Interviewer: The target is a phage head closure protein from Herbaspirillum: MRAGKLNQRITIQSRSAANDSVGQRVLVWSEFARIWSDVRLQNGKGVVTAGREAGVIAGSMRIRPRSDLSSDMRILWGGQIFDIKAIVPFPDGMRDCMDLVVESGANNG

The starting minibinder is: SISDEEYAEYLYNLIDKYAGDPNIVLIALDRLKDFYKDMPIRYRNVRIYLEIIKERKKKGEPLDIKSIREEFEKRAKEEEQ

This is the structural model for those sequences.
């Protein structure tokens, strides 16, 4: 099975070094990529709801394969910030996609 | 790309790494269930674990591996008769 329908736009951010006005190194979030994804949240809906119970939402974001992502990046989607908990490649028989396992409500940033 | 065995091992290692986080465990198990869709015994086993962990999450109970395995064995026997 190929990648699902990649119809959701996600923004991937990384921390990068920048120098302040006195040359001190600081880390800031900046856009790394904007790509298409098939987003599946743990309740099976594409709608992000801030629940009264936990406020934590986990899901998988399926994308085309790439080798330049790391788990210290984060994702913006649906007005929410998601941490990347794992980057899971697919086996050859499932073809050219990979899953990002994500969770909102924590930014270990 | 990776082999089928490496894919399943990756998901099991994810479950081990995040054993205290039911949200991550449920995502990994859901992926394993889809992966085993044509392997009826493995599919059933993953489904039973999914049910148990969903119930524990709903009740706010921690994921105690020993008690989860005991409940799994009980339910698996009930389905086999």
């Amino acid at each position: 099975m190929r990648a699902g329908k990649l119809n959701q736009r996600i923004t991937i951010q990384s921390r990068s070094a920048a120098n302040d006005s006195v040359g001190q190194r600081v880390l800031v979030w900046s856009e790394f990529a904007r790509i298409w994804s098939d987003v599946r949240l743990q309740n099976g809906k594409g709608v992000v709801t801030a629940g009264r119970e936990a406020g934590v939402i986990a899901g998988s974001m399926r994308i085309r394969p790439r080798s330049d992502l790391s788990s210290d990046m984060r994702i913006l989607w649906g007005g929410q910030i998601f941490d990347i908990k794992a980057i899971v490649p697919f086996p050859d028989g499932m073809r050219d996609c990979m899953d990002l396992v994500v969770e909102s409500g924590a930014n270990n940033g | 790309s990776i082999s089928d065995e490496e894919y399943a091992e990756y998901l099991y290692n994810l479950i081990d790494k995040y054993a205290g986080d039911p949200n991550i465990v449920l995502i990994a198990l859901d992926r394993l269930k889809d992966f085993y869709k044509d392997m009826p015994i493995r599919y059933r086993n993953v489904r039973i674990y999914l049910e148990i962990i969903k119930e524990r999450k709903k009740k706010g109970e921690p994921l105690d591996i020993k008690s989860i395995r005991e409940e799994f064995e009980k339910r698996a026997k009930e389905e086999e008769q």

Designer: Every structure and binding outcome here is computed, not measured.

Interviewer: Characterise the binding outcome of R56→Y, in the binder's third helix.

Designer: Predicted binding is essentially unchanged. Neither side chain keeps a steady hold on the target, although the pose shifts. The starting design remains the template, our best so far.

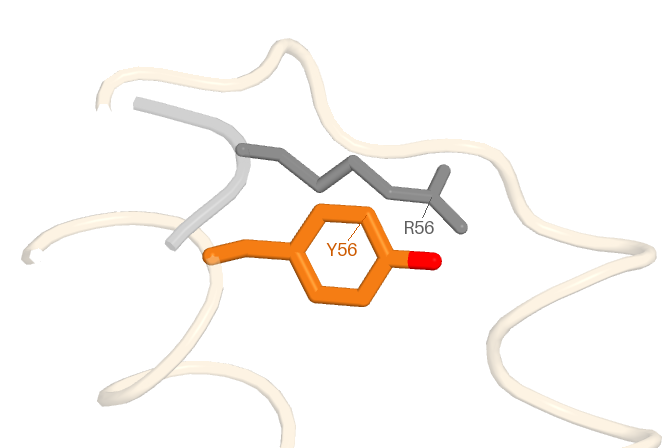
R56→Y, with no target residue near enough to draw; close-ups show old side chains gray, new ones orange and target residues blue. The close-ups each come from a single predicted structure, whose polar contacts are dashed; the description keeps to bonds found in a majority of the models.

Interviewer: Does S1→T, at the binder's tip, undermine what the template does well?

Designer: No, it is predicted to keep pace. Serine hydrogen-bonds to the target's D92. Threonine also has a hydroxyl, but this variant's pose is too uncertain to say whether the bond survives. S1 stays.

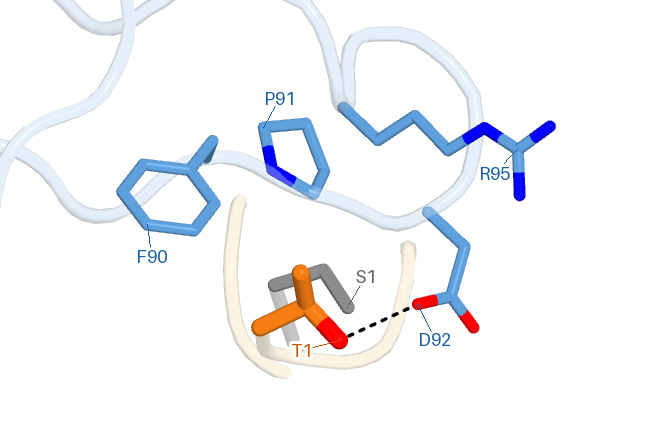
S1→T beside target F90, P91, D92 and R95.

Interviewer: How does F35→V, in the second helix, alter the interaction?

Designer: The predicted interaction is diminished. Phenylalanine only grazes the target's P91, and the valine variant has no reliable placement. Valine is shorter and less comfortable in helices, and either could matter. We keep F35.

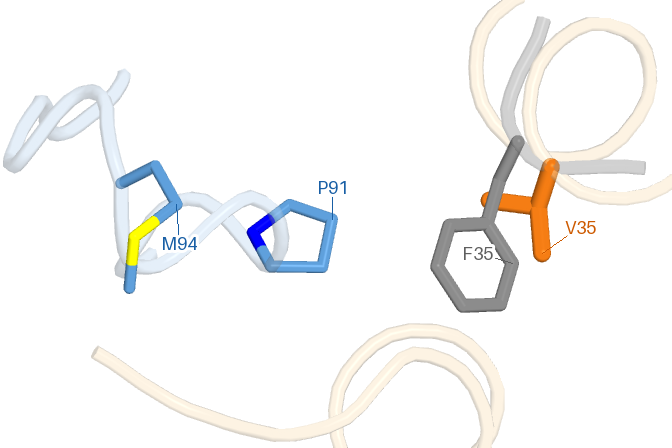
F35→V near target P91 and M94.

Interviewer: Any binding benefit from E61→K, in a binder loop?

Designer: No predicted benefit, and no harm. Neither residue engages the target steadily. The binder's L26 picks up packing against target Q42, but the template stands.

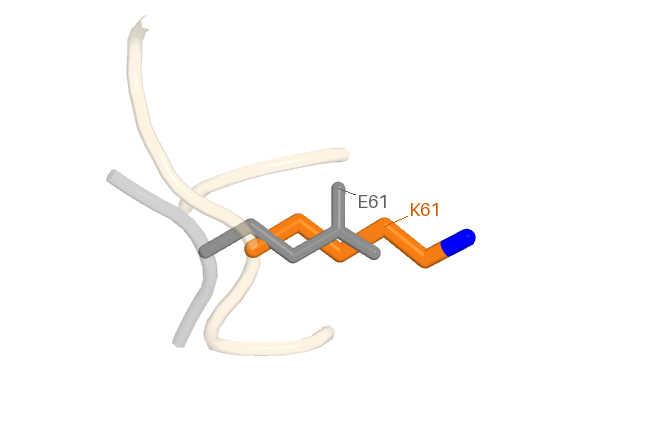
E61→K, with the old binder laid onto the new pose and no target residue nearby.

Interviewer: Characterise the outcome of I27→A, in the second helix.

Designer: Predicted binding improves, and this becomes the template. Isoleucine lies across the target's Q42, A58, G59, S60 and V101, while alanine reaches only V101. The pose shifts: binder I2 and Y10 trade packing on target P89 and V88, respectively, for P91, and Y10 hydrogen-bonds to the P89 backbone. The gain may come from that reseating more than from alanine's own contact.

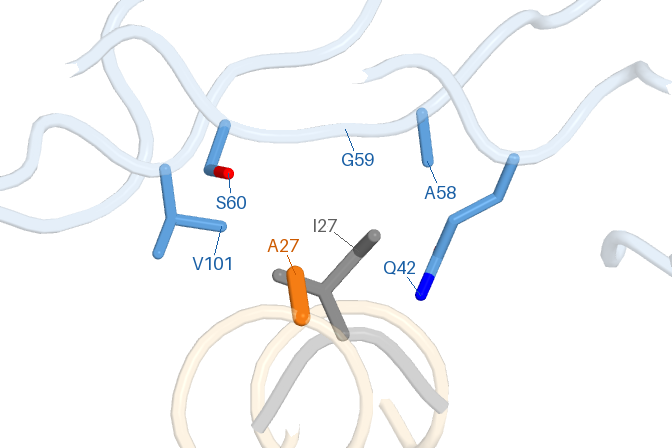
I27→A against target Q42, A58, G59, S60 and V101.

Interviewer: Does A28→E, next door, undermine the template?

Designer: Yes, severely, in the prediction. Alanine nestles against the target's V88, and with glutamate no trustworthy pose emerges. A larger, charged side chain probably fits poorly against that hydrophobic surface. A28 stays.

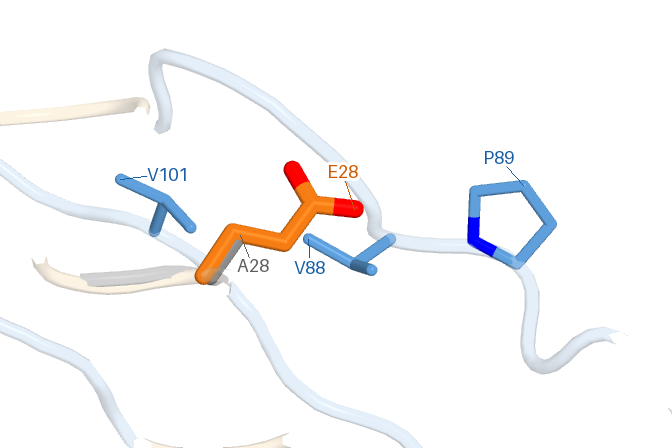
A28→E laid onto the template's pose, near target V88, P89 and V101.

Interviewer: How does F35→L alter the interaction?

Designer: The modelled interaction is greatly diminished. In this template, phenylalanine rests on the target's R95, while the leucine variant cannot be placed with confidence. Leucine suits helices, so lost reach or the missing flat ring seems the likelier problem. We leave it behind.

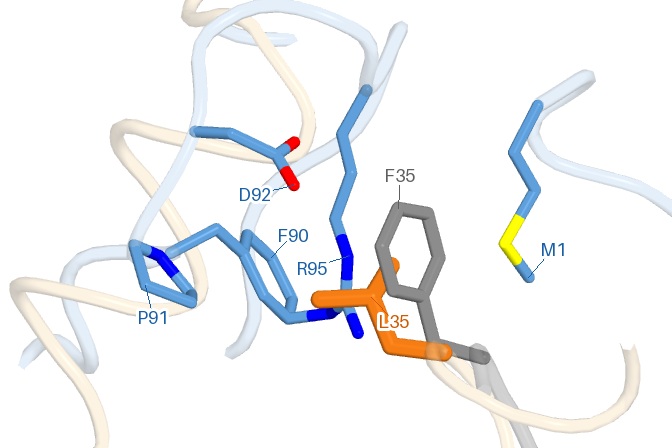
F35→L laid onto the template's pose, near target F90, P91, D92 and R95.

Interviewer: Any benefit from Y18→L, in the first helix?

Designer: Neither benefit nor harm is predicted. Tyrosine packs against the target's A86, which leucine merely brushes. Binder A27 also loses target V101, and binder R31 its salt bridge to target D99. Those losses seem tolerable, but the template keeps Y18.

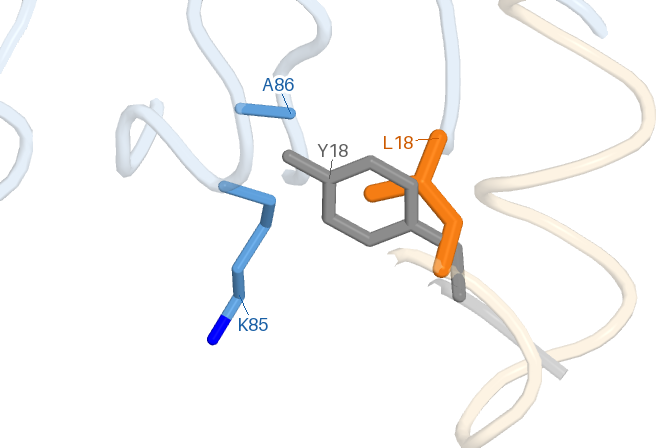
Y18→L beside target K85 and A86.

Interviewer: Characterise the outcome of R31→A, in the second helix.

Designer: Predicted binding is impaired. Arginine forms salt bridges with the target's D38 and D99, hydrogen-bonds to S60 and the D38 backbone, and packs against R40 and R62 despite their like charge. Alanine's methyl cannot supply that network, and the pose becomes uncertain. R31 stays.

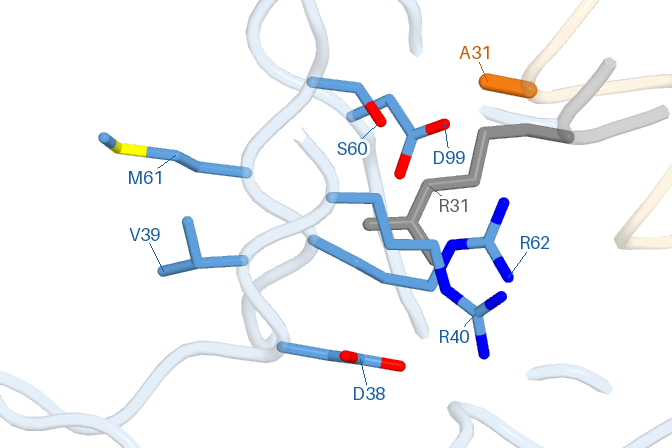
R31→A among target D38, R40, S60, R62 and D99.

Interviewer: Does R31→H undermine the template?

Designer: Yes, it is predicted to, again without a dependable pose. Histidine can hydrogen-bond, but it is shorter and mostly neutral, so it probably cannot span the target's D38, S60 and D99 as arginine does. The template is unchanged.

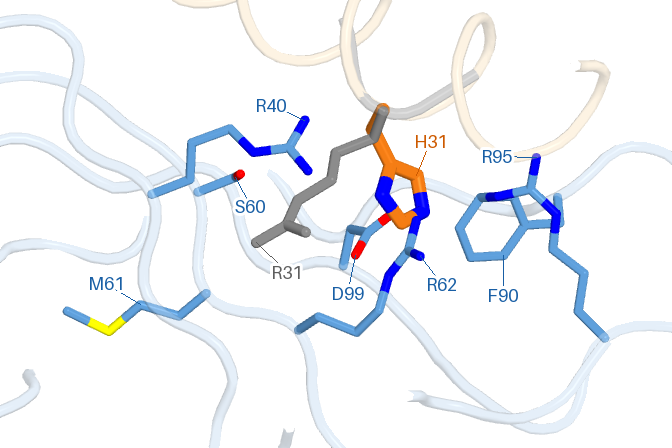
R31→H laid onto the template's pose, near target R40, S60, R62 and D99.

Interviewer: How does F35→R alter the interaction?

Designer: The predicted interaction is enhanced, giving a new template. Where phenylalanine leaned on the target's R95, arginine packs on F90 and forms a salt bridge with D92. A long stem with a positive tip appears to suit this loop, which is both hydrophobic and acidic, and valine and leucine offer neither that length nor that charge.

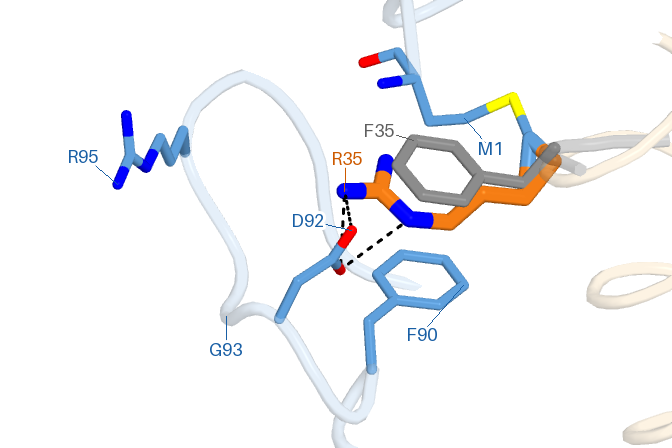
F35→R beside target F90, D92, G93 and R95.

Interviewer: Any benefit from E73→K, in the fourth helix?

Designer: Yes, a predicted benefit, and we carry it forward. Neither residue makes lasting contact with the target. Elsewhere, binder R35 gains a salt bridge to target D96, while binder R31 loses its bridge to target D99. The effect looks indirect, and the contacts don't establish its cause.

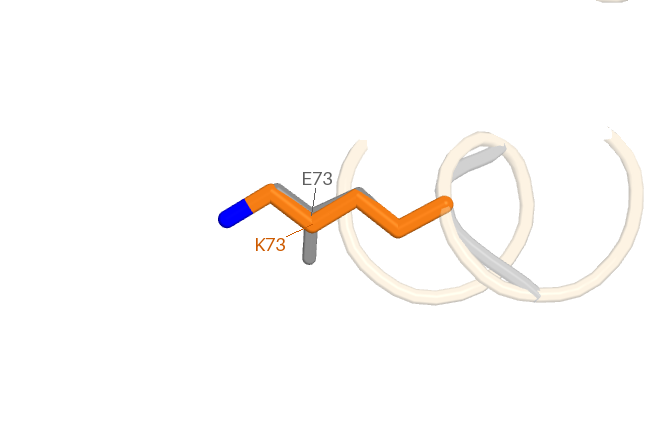
E73→K, with the old binder laid onto the new pose and no target residue nearby.

Interviewer: Characterise the outcome of R31→F.

Designer: Predicted binding is badly impaired, so arginine stays. The ring packs on the target's G59, S60 and V101, but arginine's hydrogen bonds and D38 salt bridge are gone. The pose shifts, binder I24 and A27 lose target V101, and binder R35 ends up near the like-charged target R62. Together with alanine and histidine, this suggests the site needs arginine's polar reach, which bulk cannot replace.

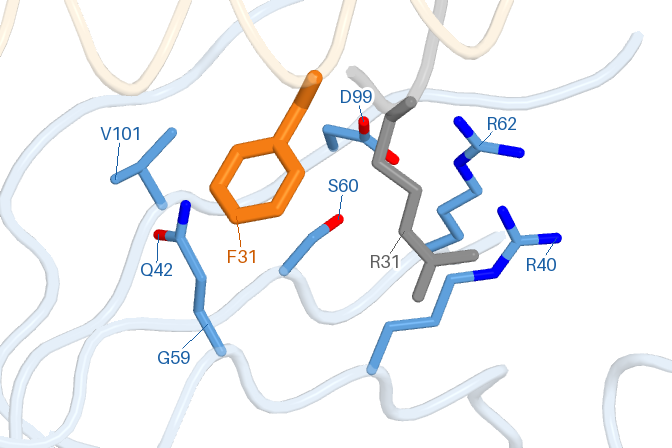
R31→F among target R40, G59, S60, R62, D99 and V101.

Interviewer: Does A27→I, restoring the original residue, undermine the template?

Designer: No, the prediction is that it builds on it, and we adopt it. Isoleucine keeps alanine's contact with target V101 and adds Q42, A58 and G59. The backbone of binder I2 gains a hydrogen bond to target D92, and binder R42 forms a salt bridge with that same aspartate. Binder R31 gives up target D99 and its bond to the S60 backbone. Since opposite swaps each help in turn, the preferred size here apparently depends on the pose and the rest of the binder.

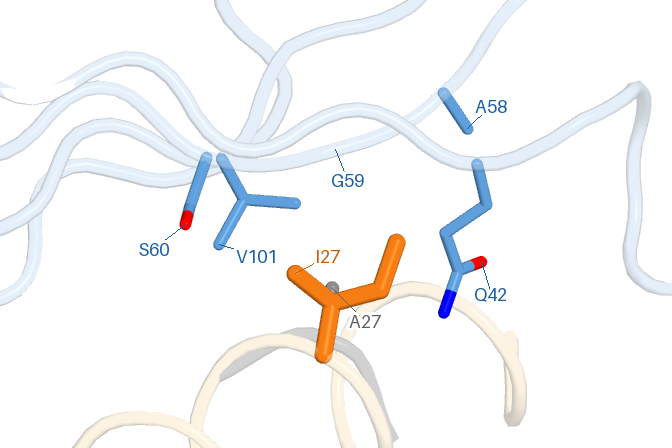
A27→I against target Q42, A58, G59, S60 and V101.

Interviewer: How does L14→K, in the first helix, alter the interaction?

Designer: The modelled interaction is sharply diminished. Leucine packs on the target's V88, whereas lysine only skims I87, V88 and P89. The pose moves, costing the hydrogen bonds from binder I2 to target D92 and from binder Y18 to the target's I87 backbone, along with binder Y36's packing on target P91. As with A28→E, charge seems unwelcome beside V88. L14 stays.

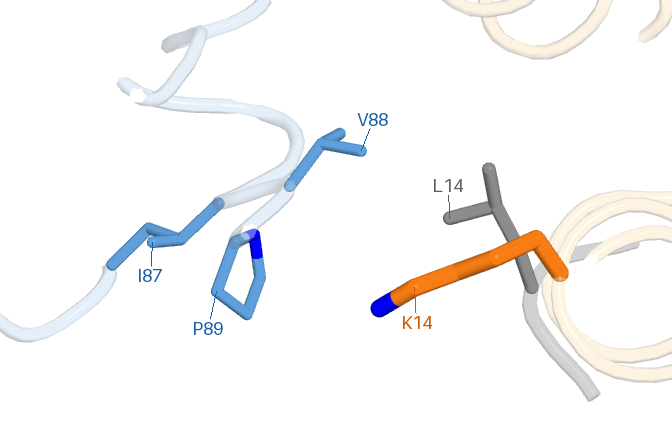
L14→K beside target I87, V88 and P89.

Interviewer: Any benefit from R35→V?

Designer: None. It is predicted to be a major liability. Arginine lies against the target's F90 and pairs with D96, while valine leaves the pose unresolved. It probably falls short of the ring, and it has no charge to offer the aspartate. We keep R35.

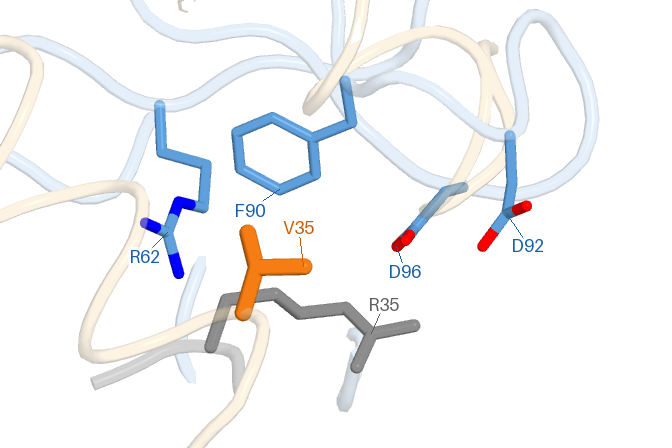
R35→V laid onto the template's pose, near target R62, F90, D92 and D96.

Interviewer: Which design comes out best overall?

Designer: The template carrying F35→R + E73→K, with position 27 back at isoleucine. It has a confidently modelled interface and is predicted to bind far better than the start: SISDEEYAEYLYNLIDKYAGDPNIVLIALDRLKDRYKDMPIRYRNVRIYLEIIKERKKKGEPLDIKSIREEFKKRAKEEEQ

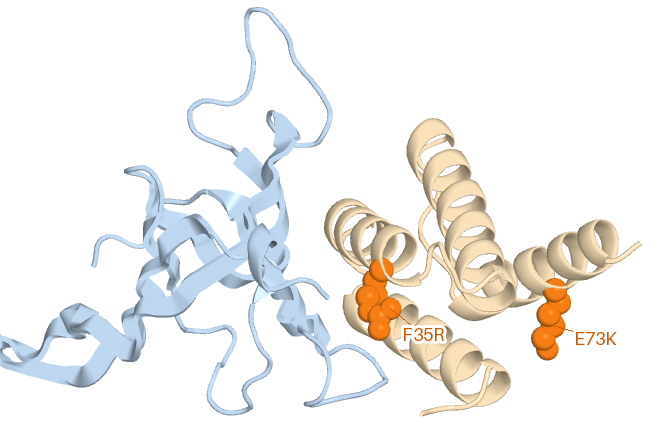
The final complex, target pale blue and binder pale orange, with side chains that differ from the start as orange spheres.

Interviewer: What does this target want from a binder?

Designer: The predictions favor hydrophobic cover for the target's stretch from V88 to P91. Binder L14 meets V88, L32 meets F90, and I2, Y7, Y10 and Y36 gather around P91. Binder Y10 and Y18 add hydrogen bonds to the target's backbone, though leucine is tolerated at 18. Binder I24 and I27 cover target V101, with the best size at 27 depending on context.

They also favor arginines that reach the target's aspartates: binder R31 for D38 and neighbouring S60, R35 for D96 while lying along F90, and R42 for D92. Lysine at binder position 73 is favored too, for reasons that remain unclear. Avoid charge near target V88, as with lysine at binder 14 or glutamate at 28, short aliphatic side chains at 35, and giving up the arginine at 31.